Mutating a Minibinder Against a Bacterial Thioesterase

The starting design was a helical minibinder of 67 residues, set against the strands and neighbouring loops of its target, a thioesterase superfamily protein from Alphaproteobacteria. Nothing was tested at the bench: all structures and outcomes were computed predictions.

Target sequence: MTDDLLEETLLPVPDGYEQMNWSRGFGRQIGPLYERQGEGQAYSRAFRVEEHHTNGMGNCHGGMLMAFADTAFGHAVTVAHHRYWVTVRLLTDFVSAAHLGDWVEGSAEITGEEDGFITVSGKIWVGERTVMTGSGVFKALGERP

Starting binder: HFSIEQYDEFEEEMKEEHGLSDEEFNEAFHEMIQMLGIDDDDPDELFSLSYEEMKEAFKEAVEKARR

Predicted complex (target, then binder):
């Protein structure tokens, strides 16, 4: 009942996700992270909750969820505008916990733009359960090639 | 130090100083990010530079992009 279940739960990256190449610094420490491109501007980012993400009690640390939200919501700017960006504001509500072994997904949509400031509305979830909702403000910088 | 509020001024000043179109500015900006070793989509590290340091980095990027 023990080892077989653990190995079954370690495994699959859901179809369409590819590991992000964040190989240094903070991005490396919070990883591995994954991303999946959908149709048009649709996308999601994701991670599997592992021990290093947890508070030691089997729940994903709130700080990890915030770090993930920053990159998952900001990516809406990359997808929609193809620009570098920096975070101006990230406001979130913690709705429910993510647990060790959960596949956590996140995405956002553009809600507005004024003077290079781009607003988004985002959500983080596990399956059908909402973990976090939020909004972000990002300042768009130069375009990416 | 360089701030978010100064970004629009920086962009316009660099386009005027170097005679750049919007497209040329973006190419040089990307080159500057690469030269500084900033490799994620959130280049917060830029804001550790002064405005003058940003201008110097951008100038070097313009010269490199034109090669």
């Amino acid at each position: 009942m023990t080892d077989d279940l653990l190995e079954e739960t370690l495994l699959p990256v859901p179809d369409g996700y590819e590991q992000m190449n964040w190989s240094r610094g903070f991005g490396r420490q919070i990883g591995p992270l994954y991303e999946r491109q959908g149709e048009g501007q649709a996308y999601s980012r994701a991670f599997r909750v592992e021990e290093h993400h947890t508070n030691g009690m089997g729940n994903c640390h709130g700080g990890m969820l915030m770090a993930f939200a920053d990159t998952a919501f900001g990516h809406a700017v990359t997808v929609a505008h193809h620009r570098y960006w920096v975070t101006v504001r990230l406001l979130t509500d913690f709705v429910s916990a993510a647990h060790l072994g959960d596949w956590v997904e996140g995405s956002a949509e553009i809600t507005g733009e004024e003077d290079g400031f781009i607003t988004v509305s985002g959500k983080i979830w596990v399956g059908e359960r909402t973990v976090m909702t939020g909004s972000g403000v990002f300042k768009a910088l130069g375009e990416r090639p | 130090h360089f701030s978010i509020e100064q970004y629009d001024e920086f962009e316009e000043e660099m386009k005027e100083e170097h005679g750049l179109s919007d497209e040329e500015f973006n190419e040089a900006f990307h080159e500057m990010i690469q030269m500084l070793g900033i490799d994620d989509d959130d280049p917060d590290e830029l804001f550790s530079l002064s405005y003058e340091e940003m201008k110097e980095a951008f100038k070097e990027a313009v010269e490199k992009a034109r090669r």

On the binder's first helix, Ile4, Tyr7 and Asp8 gathered around target Lys139. On the second, Phe29, His30 and Ile33 met target Tyr84. In the following loop, Asp39 and Asp41 formed salt bridges with target Arg24 and Arg45, and on the third helix Phe47 rested on target Val86. Each step introduced mutations into the running best, initially this design.

Step 1, Gln34→Tyr + Pro43→Trp, scored far below the start. Pro43 had lain against target Tyr84 and Leu141, while Gln34 only grazed Tyr84. The variant could not be placed reliably, so crowding by tryptophan was only a possible explanation.

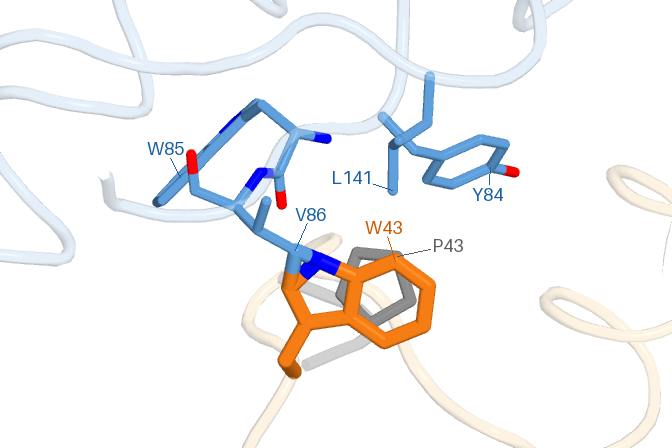
Pro43→Trp near target Tyr84, Trp85, Val86 and Leu141, with the old side chain gray, the new one orange and target residues blue. In every panel, a dashed line is a polar contact in that particular model; a bond that most other predictions lack is treated as absent in the text.

Step 2, Asn26→Lys + Ile38→Glu, also fell far below the start. Asn26 had hydrogen-bonded to the backbone of target Glu143, and Ile38 had brushed target Arg24. No trustworthy pose emerged to show what either new charge did.

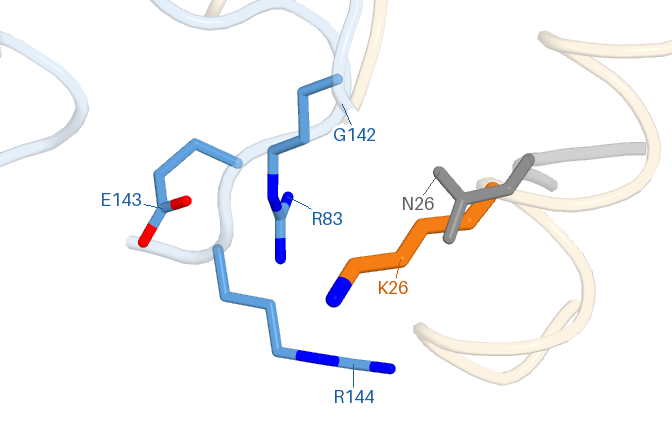
Asn26→Lys beside target Gly142, Glu143 and Arg144.

In step 3, Ile33→Met + Leu46→Val scored level with the start and was not kept. Methionine took over the packing on target Tyr84, and valine gave up only a marginal contact with target Leu141, suggesting some tolerance for hydrophobic exchanges.

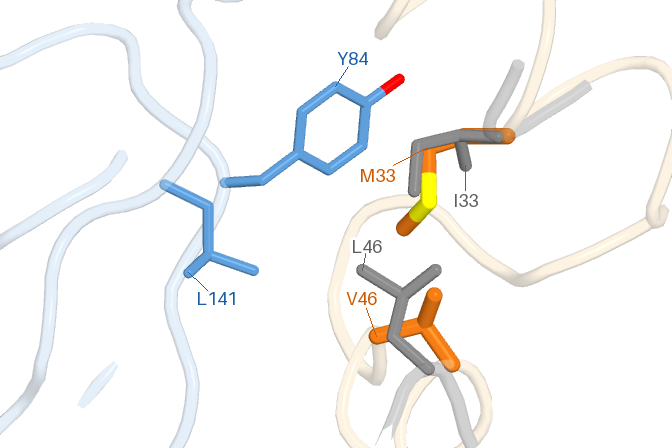
Ile33→Met + Leu46→Val with target Tyr84 and Leu141.

Step 4, Phe25→Arg + Phe47→Asn, scored below the start. Phe47 had covered target Val86, whereas Phe25 hardly reached target Gly142. Replacing both rings with polar groups may have cost hydrophobic packing, although the new pose was uncertain.

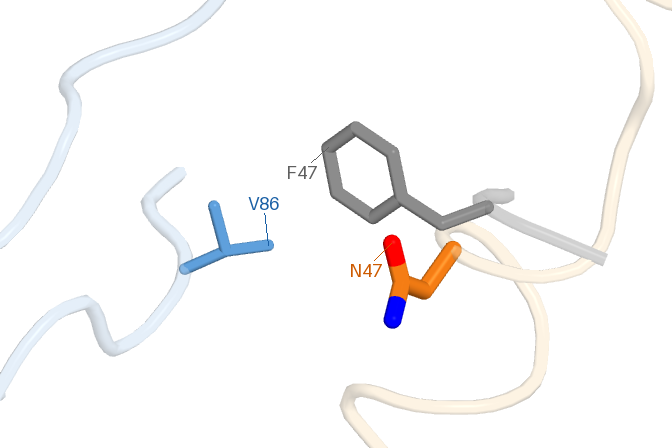
Phe47→Asn near target Val86, with the variant overlaid on the earlier pose.

Step 5 combined Tyr7→Trp + Asp39→Trp + Asp41→Asn and came in below the start. It removed the charges that paired with target Arg24 and Arg45 and enlarged the ring lying on target Lys139 and Leu141. With no dependable pose, the cause remained open.

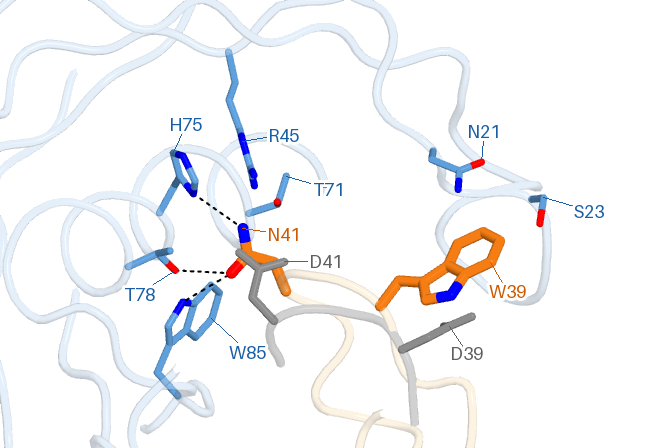
Asp39→Trp + Asp41→Asn among target Ser23, Arg45, Thr78 and Trp85.

Step 6, Asp39→Glu + Asp40→Thr, scored above the start and became the running best. Position 39 traded its salt bridge with target Arg24 for packing on Trp22 and Ser23 and hydrogen bonds to the latter's backbone and side chain. Glutamate's extra methylene probably supplied the reach. Thr40 also settled on target Trp22, whereas Asp40 had only skimmed Tyr84 and Arg144.

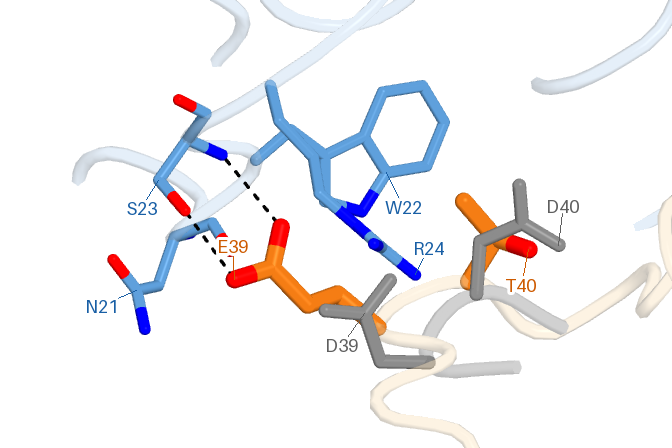
Asp39→Glu + Asp40→Thr beside target Trp22, Ser23 and Arg24.

Step 7, Ile4→Val + Pro43→Val, scored above the running best and was carried forward. Position 4 shifted from target Val86 to Val88 and Phe117 while keeping Lys139. Position 43 left target Leu141 but stayed on Tyr84 and gained a backbone-to-backbone hydrogen bond with Trp85, plausibly because valine has the amide hydrogen that proline lacks. Next door, binder Asp44 gained a bond to the backbone of target Thr87, though it also approached the negative Asp70.

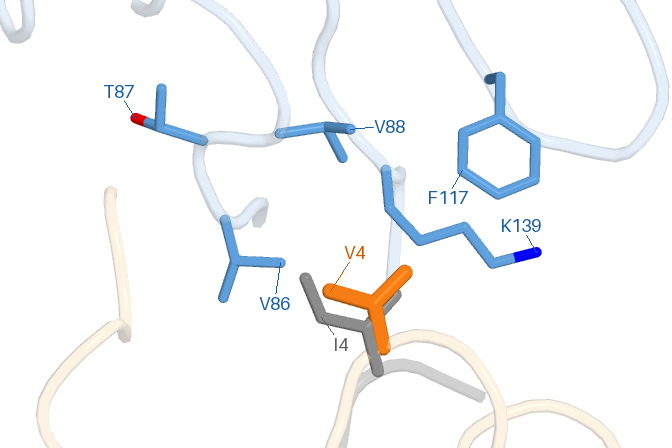
Ile4→Val among target Val86, Val88, Phe117 and Lys139.

With Glu39→Asp + Thr40→Pro, step 8 dropped below the running best. The shorter Asp39 lost the bonds to target Ser23, and position 40 exchanged packing on target Trp22 for a backbone bond to Arg144. Binder Asp41 gained a salt bridge to that arginine but lost hydrogen bonds to target His75 and Thr78, suggesting that the loop had shifted.

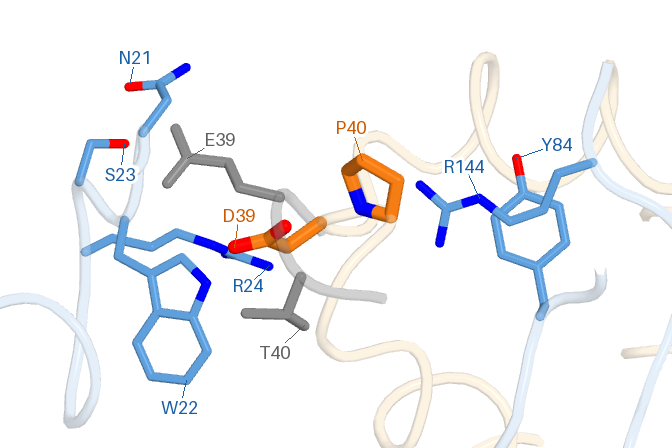
Glu39→Asp + Thr40→Pro with target Trp22, Ser23, Arg24 and Arg144.

Step 9, Phe29→Met + Leu36→Glu + Asp41→Asn, scored far below the running best. Met29 kept none of the ring's packing on target Tyr84, Leu141 and Gly142. Neutral Asn41 held the backbone bond with target Trp85 but lost the Arg45 salt bridge and His75 bond. Position 36 stayed peripheral, so the other mutations were the likelier causes.

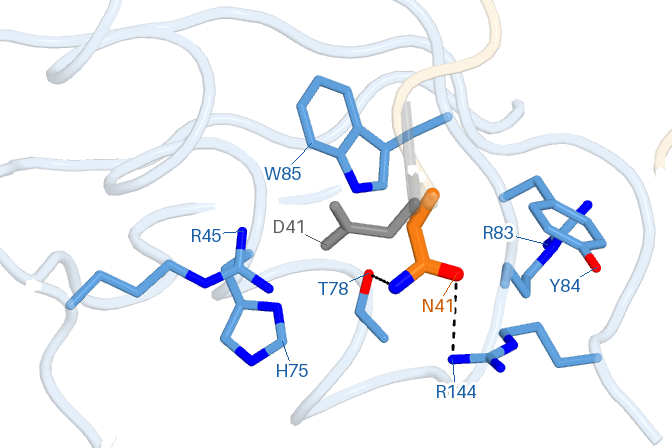
Asp41→Asn among target Arg45, His75, Thr78, Trp85 and Arg144.

Step 10, Asp42→Glu + Asp44→Gln + Ala57→Asn, rose above the running best and replaced it. Gln44 kept the bond to the backbone of target Thr87, added packing on Val86 and Thr87, and removed a negative charge near Asp70, which probably eased repulsion. Glu42, like its predecessor, lay on target Trp85 close to Asp70. Position 57, on the fourth helix, made no lasting target contact before or after.

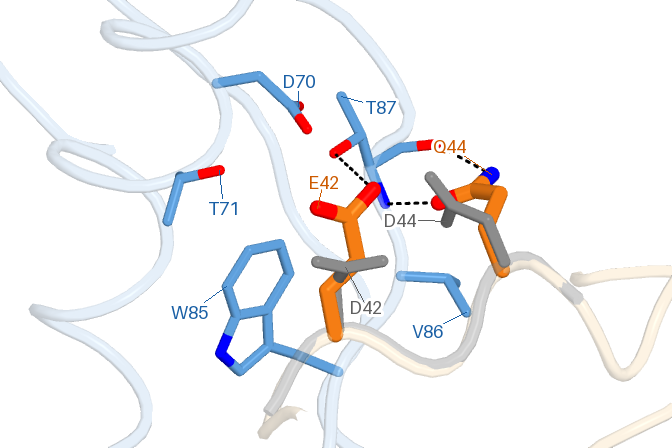
Asp42→Glu + Asp44→Gln near target Asp70, Trp85, Val86 and Thr87.

In step 11, Glu39→Asp + Val43→Leu scored below the running best. This time Asp39 held the bonds to target Ser23, but it lost glutamate's packing and backbone bond at target Arg24, both acquired in step 10. Leu43 kept valine's contacts and added target Leu141, while binder Tyr7 and Gln44 each lost some packing.

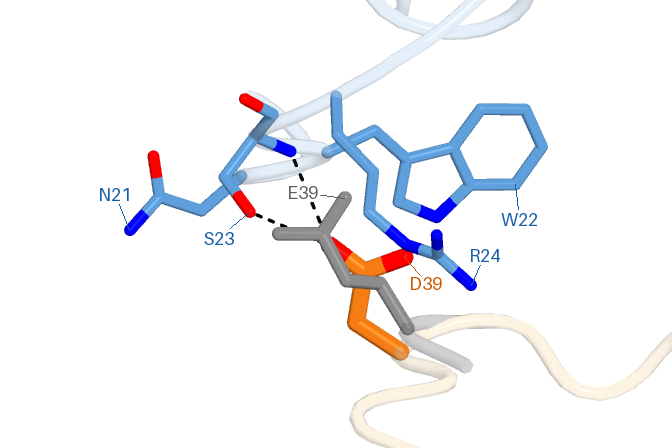
Glu39→Asp beside target Trp22, Ser23 and Arg24.

Step 12, Ile33→Gln + Glu42→Ile, landed far below the running best. Gln33 still touched target Tyr84, though with a more polar side chain. Ile42 removed the like charge near target Asp70 but moved from Trp85 to Trp22. Poorer packing may have outweighed any electrostatic relief.

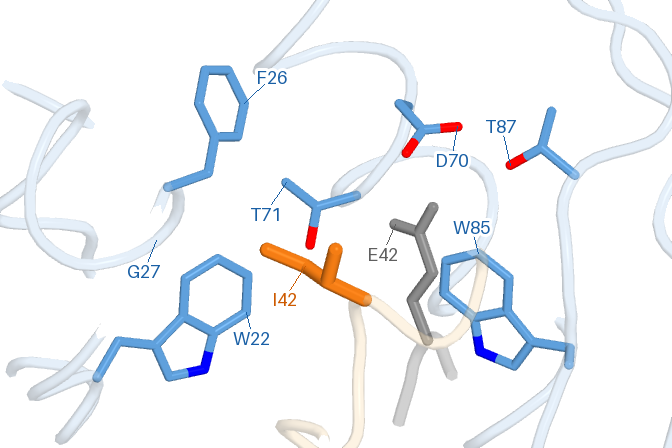
Glu42→Ile with target Trp22, Asp70 and Trp85.

Step 13, Asn26→Arg + Phe47→Ser, likewise scored far below the running best. Arg26 lay against target Glu143 without asparagine's bond to its backbone, and the small, polar Ser47 no longer covered target Val86. Either loss could have been responsible.

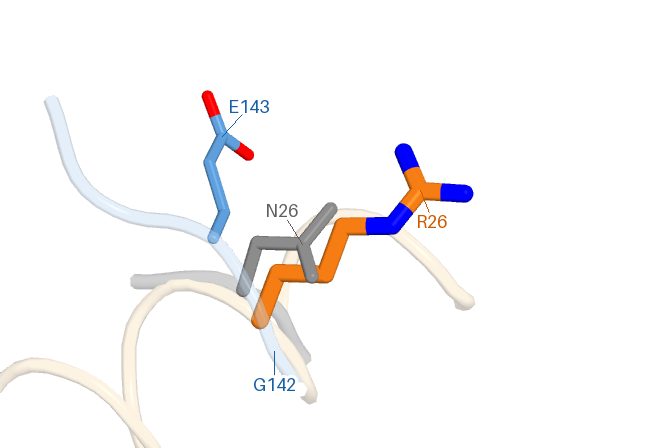
Asn26→Arg beside target Gly142 and Glu143.

Val43→Gly + Asn57→Leu put step 14 below the running best. Glycine preserved the backbone bond with target Trp85 but had no side chain to lay on Tyr84, and it may have loosened the loop. Position 57 remained off the interface.

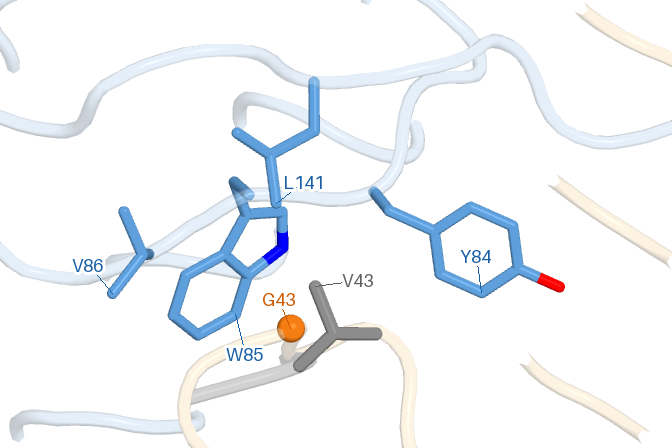
Val43→Gly near target Tyr84, Trp85 and Leu141.

Step 15, Asp41→Met + Gln44→Trp, scored far below the running best. Asp41 had tied together target Arg45, His75, Thr78 and Trp85 through polar bonds. Methionine, unable to reproduce them, lay on target Trp22 and Phe26 instead. Trp44 still met target Val86 but lost both packing and hydrogen bonding at Thr87.

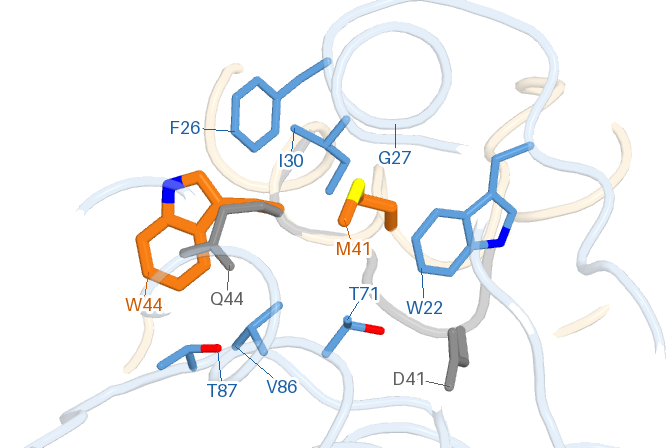
Asp41→Met + Gln44→Trp with target Trp22, Phe26, Val86 and Thr87, the old binder overlaid on the new pose.

In step 16, Tyr7→His + Gln44→Ser fell far below the running best. His7 retained target Leu141 but lost the Lys139 packing and the bond to the Gly142 backbone. Ser44 let go of target Thr87 and scarcely reached Val86. Both replacements can form hydrogen bonds but were probably too short here.

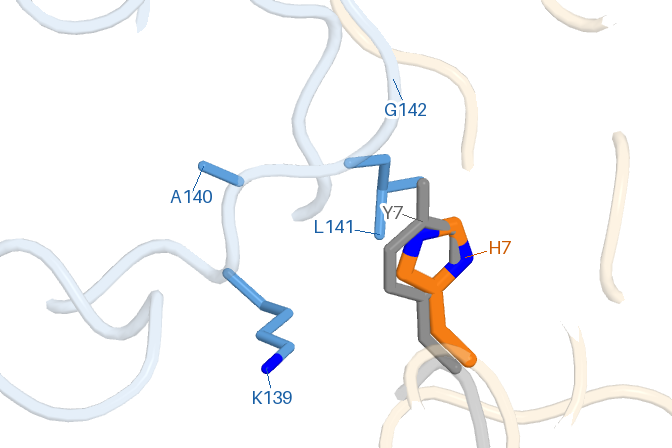
Tyr7→His beside target Lys139, Leu141 and Gly142.

Step 17, Gly37→Trp + Val43→Phe, scored far below the running best. Trp37 kept its backbone bond to target Arg24 and added packing there. Phe43 leaned on target Tyr84 and Trp85 but lost the backbone bond with Trp85, while binder Glu39 lost its packing and Asp41 its bond to target His75. The added bulk seemed to displace the loop.

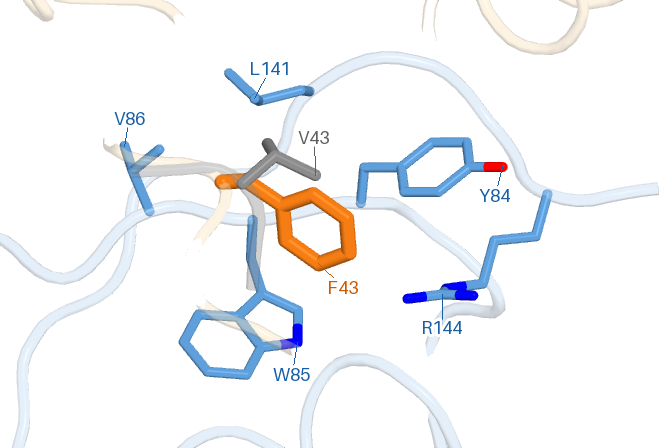
Val43→Phe among target Tyr84, Trp85 and Leu141.

The design from step 10 was the best overall and scored far above the start, with a confidently predicted interface. It carried Ile4→Val + Asp39→Glu + Asp40→Thr + Asp42→Glu + Pro43→Val + Asp44→Gln + Ala57→Asn.

Final binder: HFSVEQYDEFEEEMKEEHGLSDEEFNEAFHEMIQMLGIETDEVQELFSLSYEEMKENFKEAVEKARR

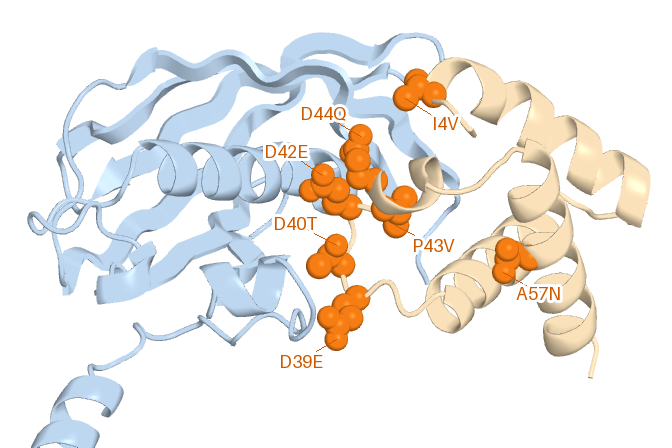
The final complex, with the target pale blue, the binder pale orange and side chains that differ from the start as orange spheres.

Because no mutation was made alone, the preferences at individual positions remained inferences. The predictions favored a closely fitted stretch from binder position 39 to 44. It included a long glutamate at 39 reaching target Trp22, Ser23 and Arg24, threonine at 40 on Trp22, and aspartate at 41 in the polar site around Arg45. Glutamate at 42 lay on target Trp85, compact valine at 43 combined Tyr84 packing with backbone pairing to Trp85, and neutral glutamine at 44 reached Thr87.

Around this stretch, the predictions favored a small hydrophobic residue at binder position 4, tyrosine at 7, asparagine at 26, phenylalanine at 29 and 47, and a nonpolar side chain at 33. Binder Asp8 and His30 also made contacts but were never varied. The predictions disfavored removing the charge at 41, shortening the side chains at 7, 39 or 44, placing tryptophan at 44, and using glycine or large side chains at 43.